# Exploring a minibinder against a GNAT family acetyltransferase

The target is a bacterial acetyltransferase (GNAT) family protein.

Target sequence: MIGIWNHEEPTYAEMVMNLQKQAYLEEAEWIGRDDLPPLFEKEVDIRKSDLIHLAETEQGELIGMLVFAMDGRTMDIHKLMVHPRYSRNKTASRLLEIAERWWIPLEITVSTAAGNKPALFFYNKHGFRKEREEEVEEGIVLAHFKKHTEREE

Starting binder sequence: DDTPLVIVLDEDDDGLYPPVYLYDPKKGKITFLFSARSFAKSSGKSAEALIEAFSRIMKNAKGLSPSNLRFLTRIFARMLRNLEERR

This is the structural model for those sequences.
């Protein structure tokens, strides 16, 4: 079941926090870091967010979430999280497809660590193209991706 | 609390105002609440008037807390404005 998550509700914010910890622990292993800020966010930080939280649930369990903002017709993805027990390609793909269908953006932007190879593969597969890289700390490079969602003839 | 999340599905409706469902993940229950299409058929209504009408209808819906009502109203307003920008 895919829908908009009421992340401002304390019980639902806690579910987001738990998913976020599990998903970012997996990312931390890929990039060789243990200090990713989402690992330390609390339920109150999640409740204060003004971002849209699109969730997938299975049998009452939160298994994936796409967190984004709309700025005009640009969708800016802040987080794409999948529970480690579920295929990232299936859950993440469904969330992205539904987000595109419901908000109908002209373009989608996202940034991810250049060392996060599963994320790089996922975004390339879904029509995102790398526009630039940015070293934000010594040894840490962000890859900035964009997708144009208008259909080509 | 066991407050349902909002599910907005565009698959059954190509209109400017998709239907609104509530989903309770703990109970696995889906409840149809509202189709905004019946509101939008009136030409000349402002986004503010549609948001206010939505808010009144949702206030009368059983099982909604005040915080859920505010959240649903904000989500509806964001989607309504996004759809109007496509015109």
């Amino acid at each position: 079941m895919i829908g908009i998550w009421n992340h401002e509700e304390p019980t639902y914010a806690e579910m987001v926090m738990n998913l976020q910890k599990q998903a970012y622990l997996e990312e931390a292993e890929w990039i060789g870091r243990d200090d990713l800020p989402p690992l330390f966010e609390k339920e109150v930080d999640i409740r204060k967010s003004d971002l849209i939280h699109l969730a997938e649930t299975e049998q009452g369990e939160l298994i994936g979430m796409l967190v984004f903002a709309m700025d005009g017709r640009t969708m800016d993805i802040h987080k794409l999280m999948v529970h480690p027990r579920y295929s990232r390609n299936k859950t993440a793909s469904r969330l992205l497809e539904i987000a595109e269908r419901w908000w109908i953006p002209l373009e989608i932007t996202v940034s991810t660590a250049a060392g996060n190879k599963p994320a790089l593969f996922f975004y390339n597969k879904h029509g995102f193209r790398k526009e630039r890289e940015e070293e934000v700390e010594e040894g840490i490079v962000l890859a900035h991706f964009k997708k144009h969602t208008e259909r080509e003839e | 609390d066991d407050t349902p999340l909002v599910i907005v599905l565009d698959e059954d409706d190509d209109g400017l105002y998709p239907p609104v469902y509530l989903y309770d993940p703990k109970k696995g229950k889906i409840t149809f609440l509202f189709s905004a299409r019946s509101f939008a058929k009136s030409s000349g209504k402002s986004a503010e008037a549609l948001i206010e009408a939505f808010s009144r209808i949702m206030k009368n819906a059983k099982g909604l807390s005040p915080s859920n009502l505010r959240f649903l109203t904000r989500i509806f307003a964001r989607m309504l404005r996004n759809l109007e920008e496509r015109r």

All structures and binding effects here are computed rather than measured, so they may be mistaken.

## Round 1

Q: How does the V8I, L9F, R86W variant bind compared with the starting design, the first reference?

A: It is predicted to bind more weakly. On the reference's first strand, V8 has no lasting target contact and L9 rests against target W102. In its second helix, R86 lies against target I104 and the similarly charged R73. Removing that charge is not enough in this combination, and the variant's placement is too uncertain to show why.

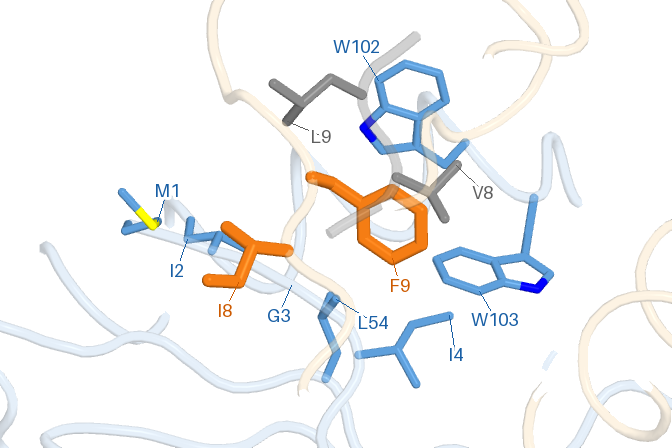
L9F and V8I near target M1, I4 and W102, with old side chains gray, new ones orange and target residues blue. Only one of the repeated predictions is pictured each time, with dashes for its possible hydrogen bonds; the text counts only contacts that most of the models share.

## Round 2

Q: Does the Y23S, P25G, I75V variant retain less affinity than the reference?

A: Yes, its predicted affinity is lower. Binder Y23, on the second strand, meets target M1, loop residue P25 meets target W5 and G60, and helix residue I75 meets target I4. All three replacements are smaller, so lost packing is a plausible cause, though the new contacts are unknown.

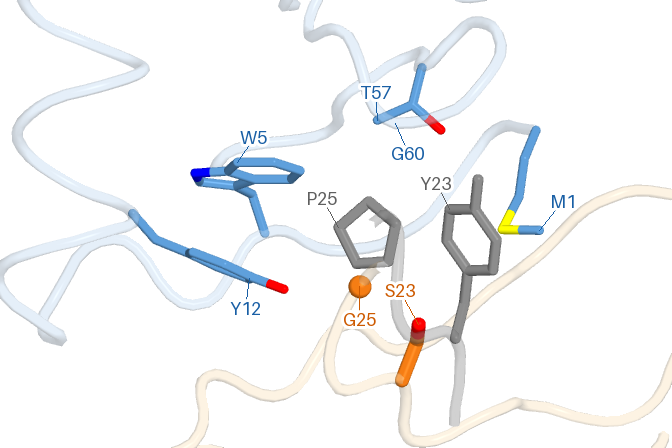
P25G and Y23S with target M1, W5 and G60.

## Round 3

Q: Is the L5K, I7L, E11R variant a stronger or weaker binder than the reference?

A: Weaker, by prediction. These first-strand residues only graze the target: L5 near its I4 to N6 and Y12, I7 near its I2 and G3, and E11 near its I98 and R101. An arginine might repel target R101, but no dependable structure confirms this.

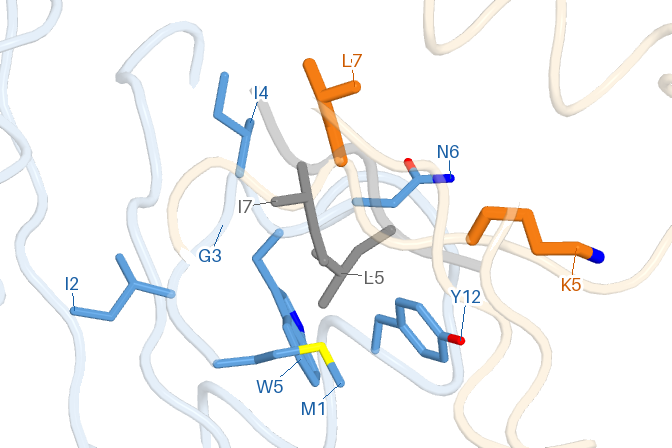
L5K and I7L beside target M1 to N6 and Y12.

## Round 4

Q: How does binding compare with the reference after D1Q, D2N and K26V?

A: It is expected to be weaker. In the binder's loops, D1 and D2 make no steady contact, and K26 just brushes target T11. The changes remove two negative charges and a positive one, but such sparse contacts do not explain the result.

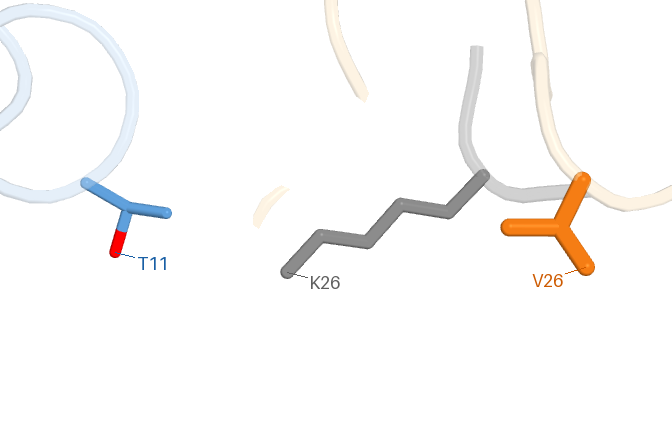
K26V beside target T11, with the variant overlaid on the reference's pose.

## Round 5

Q: Do V6Y, F71S and R78K leave less affinity than the reference has?

A: Yes, the computed affinity falls. In the binder's second helix, F71 covers target I4, W5, N6 and E8, and R78 hydrogen-bonds to the backbone of target D50. Strand residue V6 skims target G3 and I4. Serine probably cannot replace a broad aromatic surface, although no single change can be blamed.

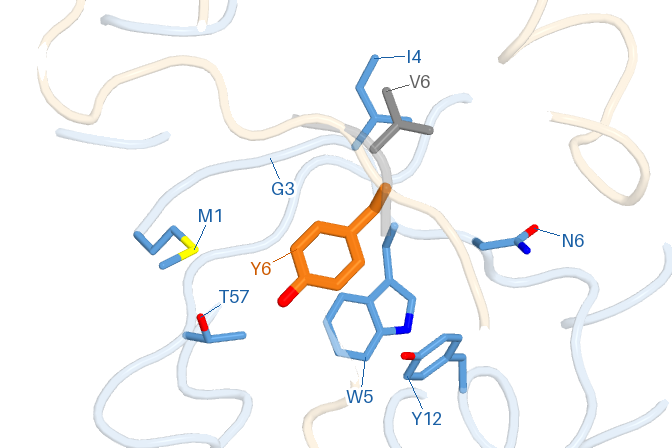
V6Y among target G3, I4, W5 and Y12.

## Round 6

Q: Do T3S, S67D and E85W make a stronger or weaker binder than the reference?

A: A weaker one, as modelled, so the starting design remains the reference. Its loop residue T3 has no stable contact, while on its second helix S67 lightly touches target E9, and E85 target G72 and R73. Aspartate may repel target E9, and tryptophan gives up a charge complementary to target R73.

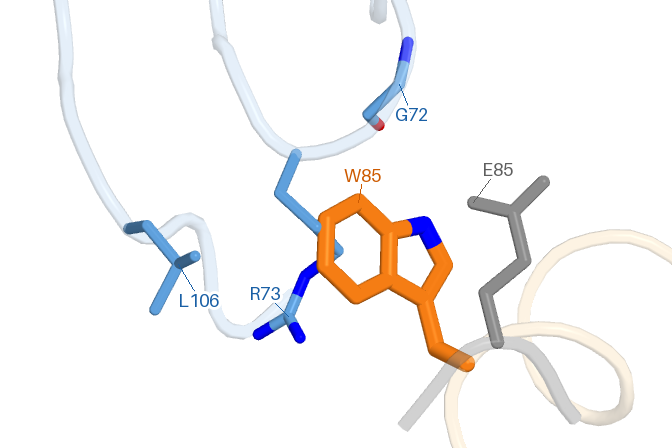
E85W near target G72, R73 and L106, overlaid on the reference's pose.

## Round 7

Q: How does the P4V, D12E, R86L variant bind relative to the reference?

A: It is predicted to bind more tightly and becomes the reference, carrying all three changes forward. On the first strand, P4 only grazes target Y12, whereas V4 nestles against target W5, N6, E9, T11 and Y12. Binder D12 has no steady contact, and E12 just reaches target R101. In the helix, L86 keeps the contact with target I104 without placing a positive charge beside target R73.

The binder also shifts. Its L9 gains a backbone hydrogen bond to target W102, and its D10 meets target M1 and bonds to the backbone of target I2. Meanwhile, binder Y23 leaves target M1 and binder P25 leaves target W5. Valine suits a strand better than proline, and leucine may relieve repulsion, but their contributions cannot be separated.

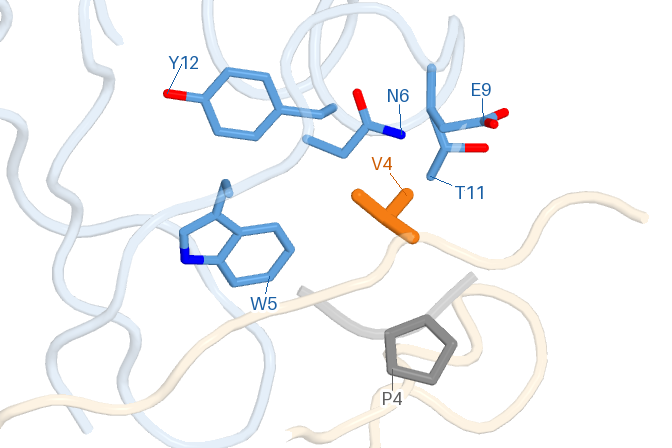
P4V with target W5, N6, E9, T11 and Y12.

## Round 8

Q: Does the F39D, E48K, N68E variant hold less affinity than the new reference?

A: Yes, far less is predicted. Binder F39, in a loop, and E48, in the first helix, lack steady contacts, but N68 in the second helix hydrogen-bonds to target N6. Glutamate could disturb that bond while bringing negative charge near target E9.

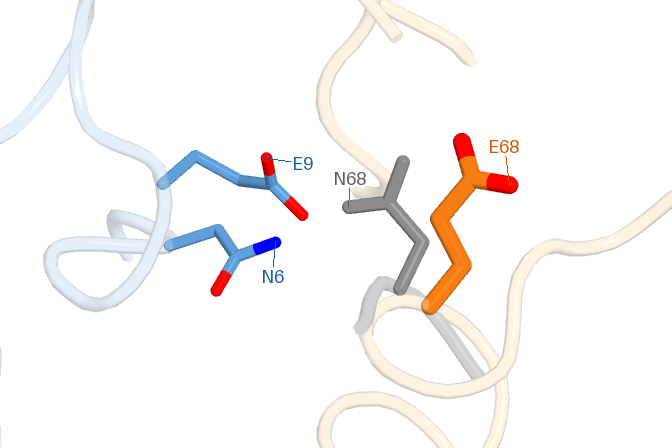
N68E beside target N6 and E9.

## Round 9

Q: Is the P18K, F39Y, N82R variant stronger or weaker than the reference?

A: Much weaker, according to the prediction. Binder P18, on the second strand, leans on target W102, while helix residue N82 lies against target W103 and hydrogen-bonds to its backbone. Binder F39 has no regular partner. Long, charged side chains may fit poorly at these two spots, though their positions are unresolved.

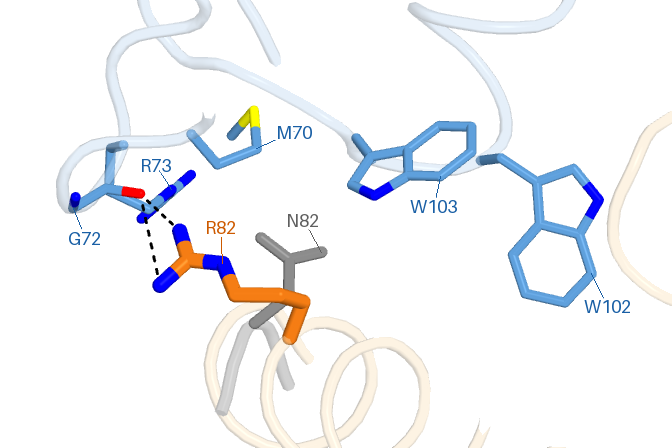
N82R with target R73, W102 and W103.

## Round 10

Q: How do V8E, N68R and N82I affect binding compared with the reference?

A: Modelled binding becomes far weaker. Binder V8 now sits against target M1, a greasy neighbour for a glutamate. The other changes remove the helix amides that hydrogen-bond to target N6 and the backbone of target W103, and isoleucine's side chain cannot form such bonds. Any of the three could contribute.

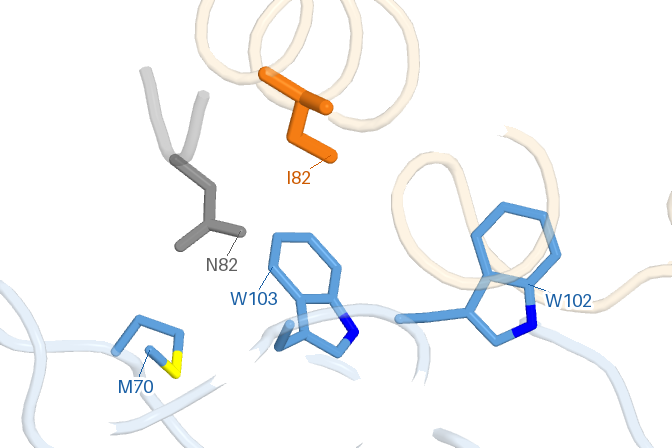
N82I near target M70, W102 and W103, overlaid on the reference's pose.

## Round 11

Q: Does the I7F, F39V, S67D variant keep less affinity than the reference?

A: Yes, it is expected to keep much less. Binder I7 pairs backbone to backbone with target I4, S67 hydrogen-bonds to target N6 and E9, and F39 has no lasting contact. A bulky ring might distort the strand pairing, and aspartate may again repel target E9.

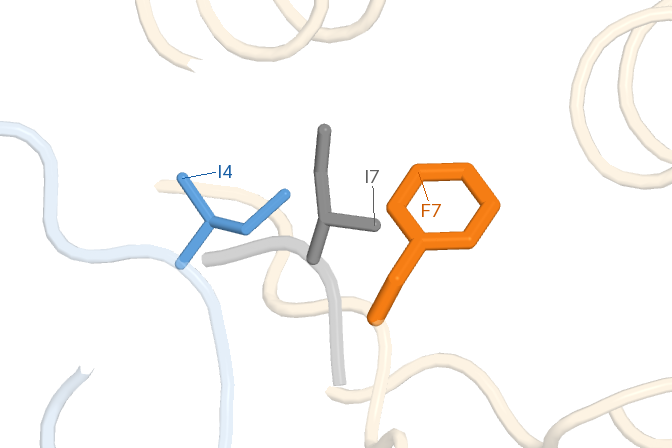
I7F beside target I4.

## Round 12

Q: With L5I, I75A and E85I, is the binder stronger or weaker than the reference?

A: It is computed to be far weaker. The backbone of binder L5 bonds to that of target N6, while helix residues I75 and E85 touch target I4 and G72 respectively. As in round 2, shrinking I75 may loosen hydrophobic packing, but neither round isolates that change.

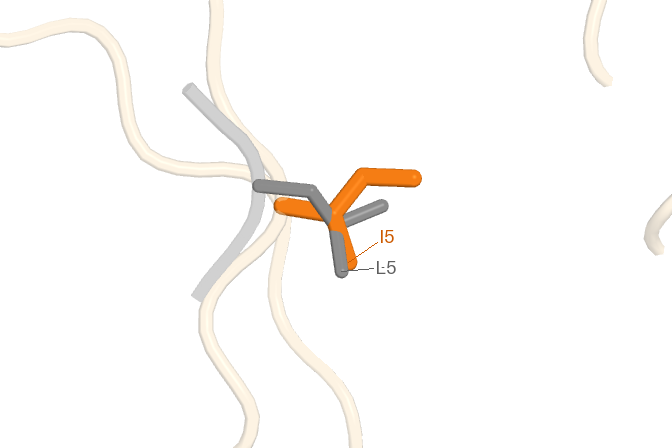
L5I, with no target residue close enough to be drawn.

## Round 13

Q: How well does the F39I, M79Q, E85N variant bind next to the reference?

A: Its predicted binding is much weaker. In this reference, neither F39 nor helix residue M79 contacts the target consistently, and E85 rests on target G72. Glutamine makes a hydrophobic position polar, but the known contacts do not account for so large a loss.

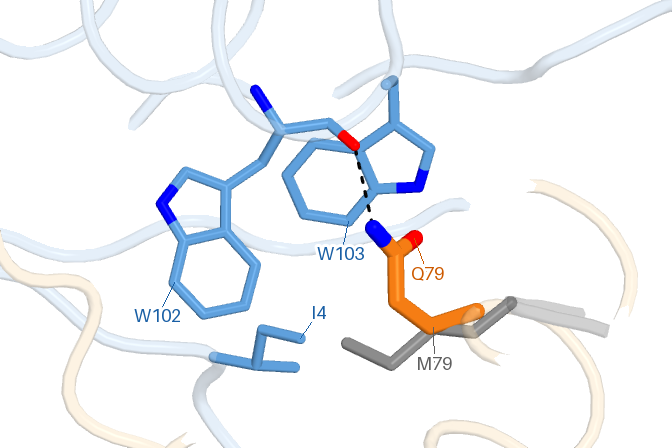
M79Q with target I4, W102 and W103.

## Round 14

Q: Is affinity lower than the reference's after L9M, K41R and E85D?

A: Yes, modelled affinity drops sharply. Binder L9 fits against target I4, I98 and W102, and its backbone bonds to target I2 and W102. Flexible methionine may fill this site less snugly. Binder loop residue K41 has no firm contact, while shortening E85 could cost its contact with target G72.

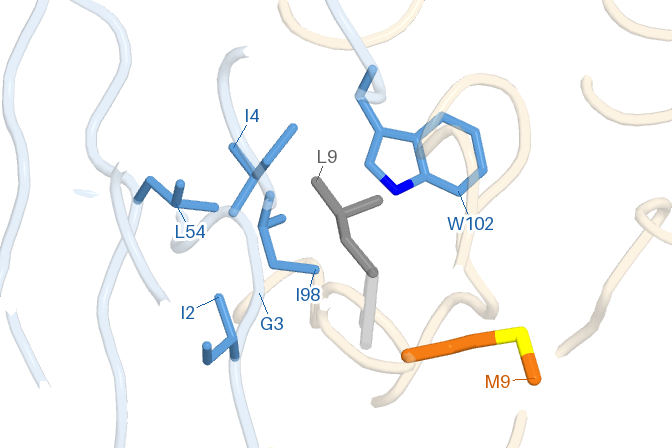
L9M among target I2, I4, I98 and W102, overlaid on the reference's pose.

## Round 15

Q: Is the L5S, I7F, I30V variant a stronger or weaker binder than the reference?

A: Far weaker, the prediction says. Binder L5 and I7 pair with the backbone of target N6 and I4, and I30, on the third strand, touches target M1. The replacements can still form backbone bonds, so any harm may come through strand shape or packing. The variant cannot be placed reliably enough to tell.

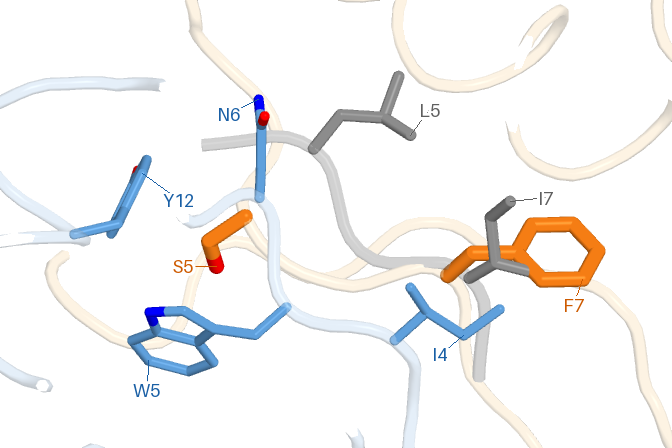
L5S and I7F along target I4, W5, N6 and Y12.

## Round 16

Q: How does the G28W, N68V, L86Y variant compare with the reference?

A: It is expected to bind far more weakly. Binder G28, on the third strand, scarcely reaches target G60, N68 bonds to target N6, and L86 lies on target I104. Valine cannot make asparagine's side-chain hydrogen bond, and the two new rings may be hard to accommodate.

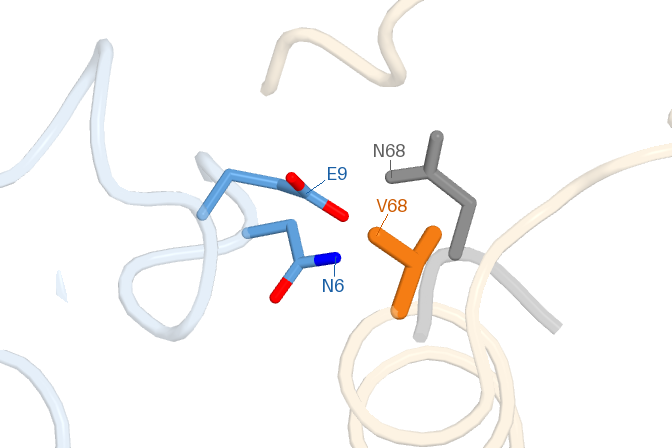
N68V near target N6 and E9, overlaid on the reference's pose.

## Round 17

Q: Does the V4M, P25M, R74M variant retain less affinity than the reference?

A: Yes, much less by computation. Binder V4 occupies the patch around target W5 and Y12, P25 touches target T11, and helix residue R74 forms a salt bridge with target E8. Neutral methionine cannot keep that bridge, and it may be too long for the valine's site.

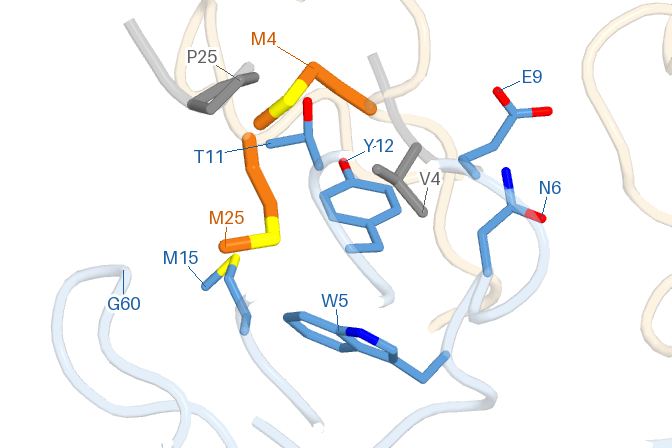
V4M and P25M with target W5, T11, Y12 and G60.

## Round 18

Q: Do D2R, D10S and P18F give a stronger or weaker binder than the reference?

A: A far stronger one is predicted, and all three changes are kept. In the binder's opening loop, R2 preserves D2's backbone hydrogen bond to target T11 and adds a salt bridge with target E14. On the second strand, F18 meets target W102 as P18 does, presumably offering it a broader, aromatic face.

On the first strand, D10 touches target M1, I2 and I98 and hydrogen-bonds to the I2 backbone, whereas S10 merely brushes target W102. Binder L9 also loses its bonds to target I2 and W102 and its contact with target I98. In exchange, binder Y21 reaches target M1, I30 reaches target T57, and K45 bonds to the backbone of target R101. The new charge pair and packing may outweigh the losses, but no change is tested alone.

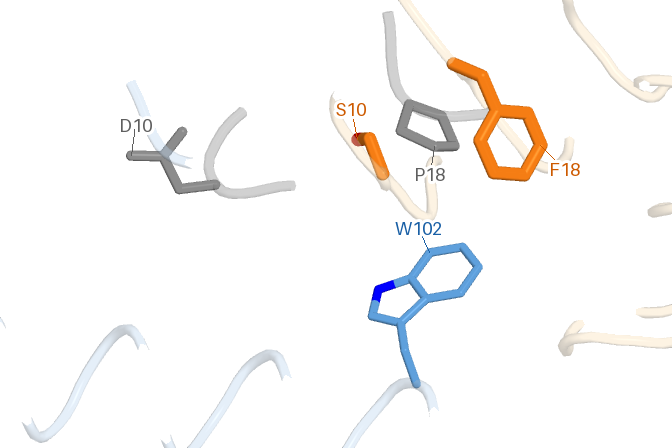
D10S and P18F beside target W102, with the old binder overlaid on the new pose.

## What this target wants

The best design comes from round 18 and is predicted to bind far more tightly than the start, with a confidently modelled interface. It carries D2R, P4V, D10S, D12E, P18F and R86L.

Final binder sequence: DRTVLVIVLSEEDDGLYFPVYLYDPKKGKITFLFSARSFAKSSGKSAEALIEAFSRIMKNAKGLSPSNLRFLTRIFARMLRNLEELR

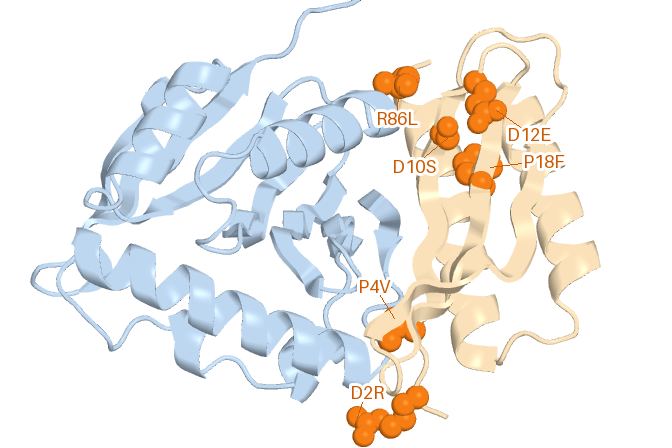
The whole final complex, with the target pale blue, the binder pale orange and side chains that differ from the start as orange spheres.

The predictions favor a binder strand that pairs with the backbone of target N6 and I4 through L5 and I7, with a compact V4 against target W5 and Y12. They also favor hydrophobic cover: binder L9, F18 and M79 around target W102 and W103, F71 and I75 on target I4, V8, Y21 and I30 on target M1, and L86 on target I104.

Around that core, the favored chemistry is complementary. Binder R2, R70, R74 and R78 face the target's acidic E14, E8 and D50, and binder E11 pairs with target R101. Small, neutral polar side chains supply hydrogen bonds, S67 and N68 to target N6 and N82 to the backbone of target W103.

Because the changes come in groups, each preference is an inference. The predictions argue against shrinking binder F71 or I75, putting a ring at position 7, placing acids at 67 or 68 near target E9, and giving up the amides at 68 and 82 or the positive charge at 74.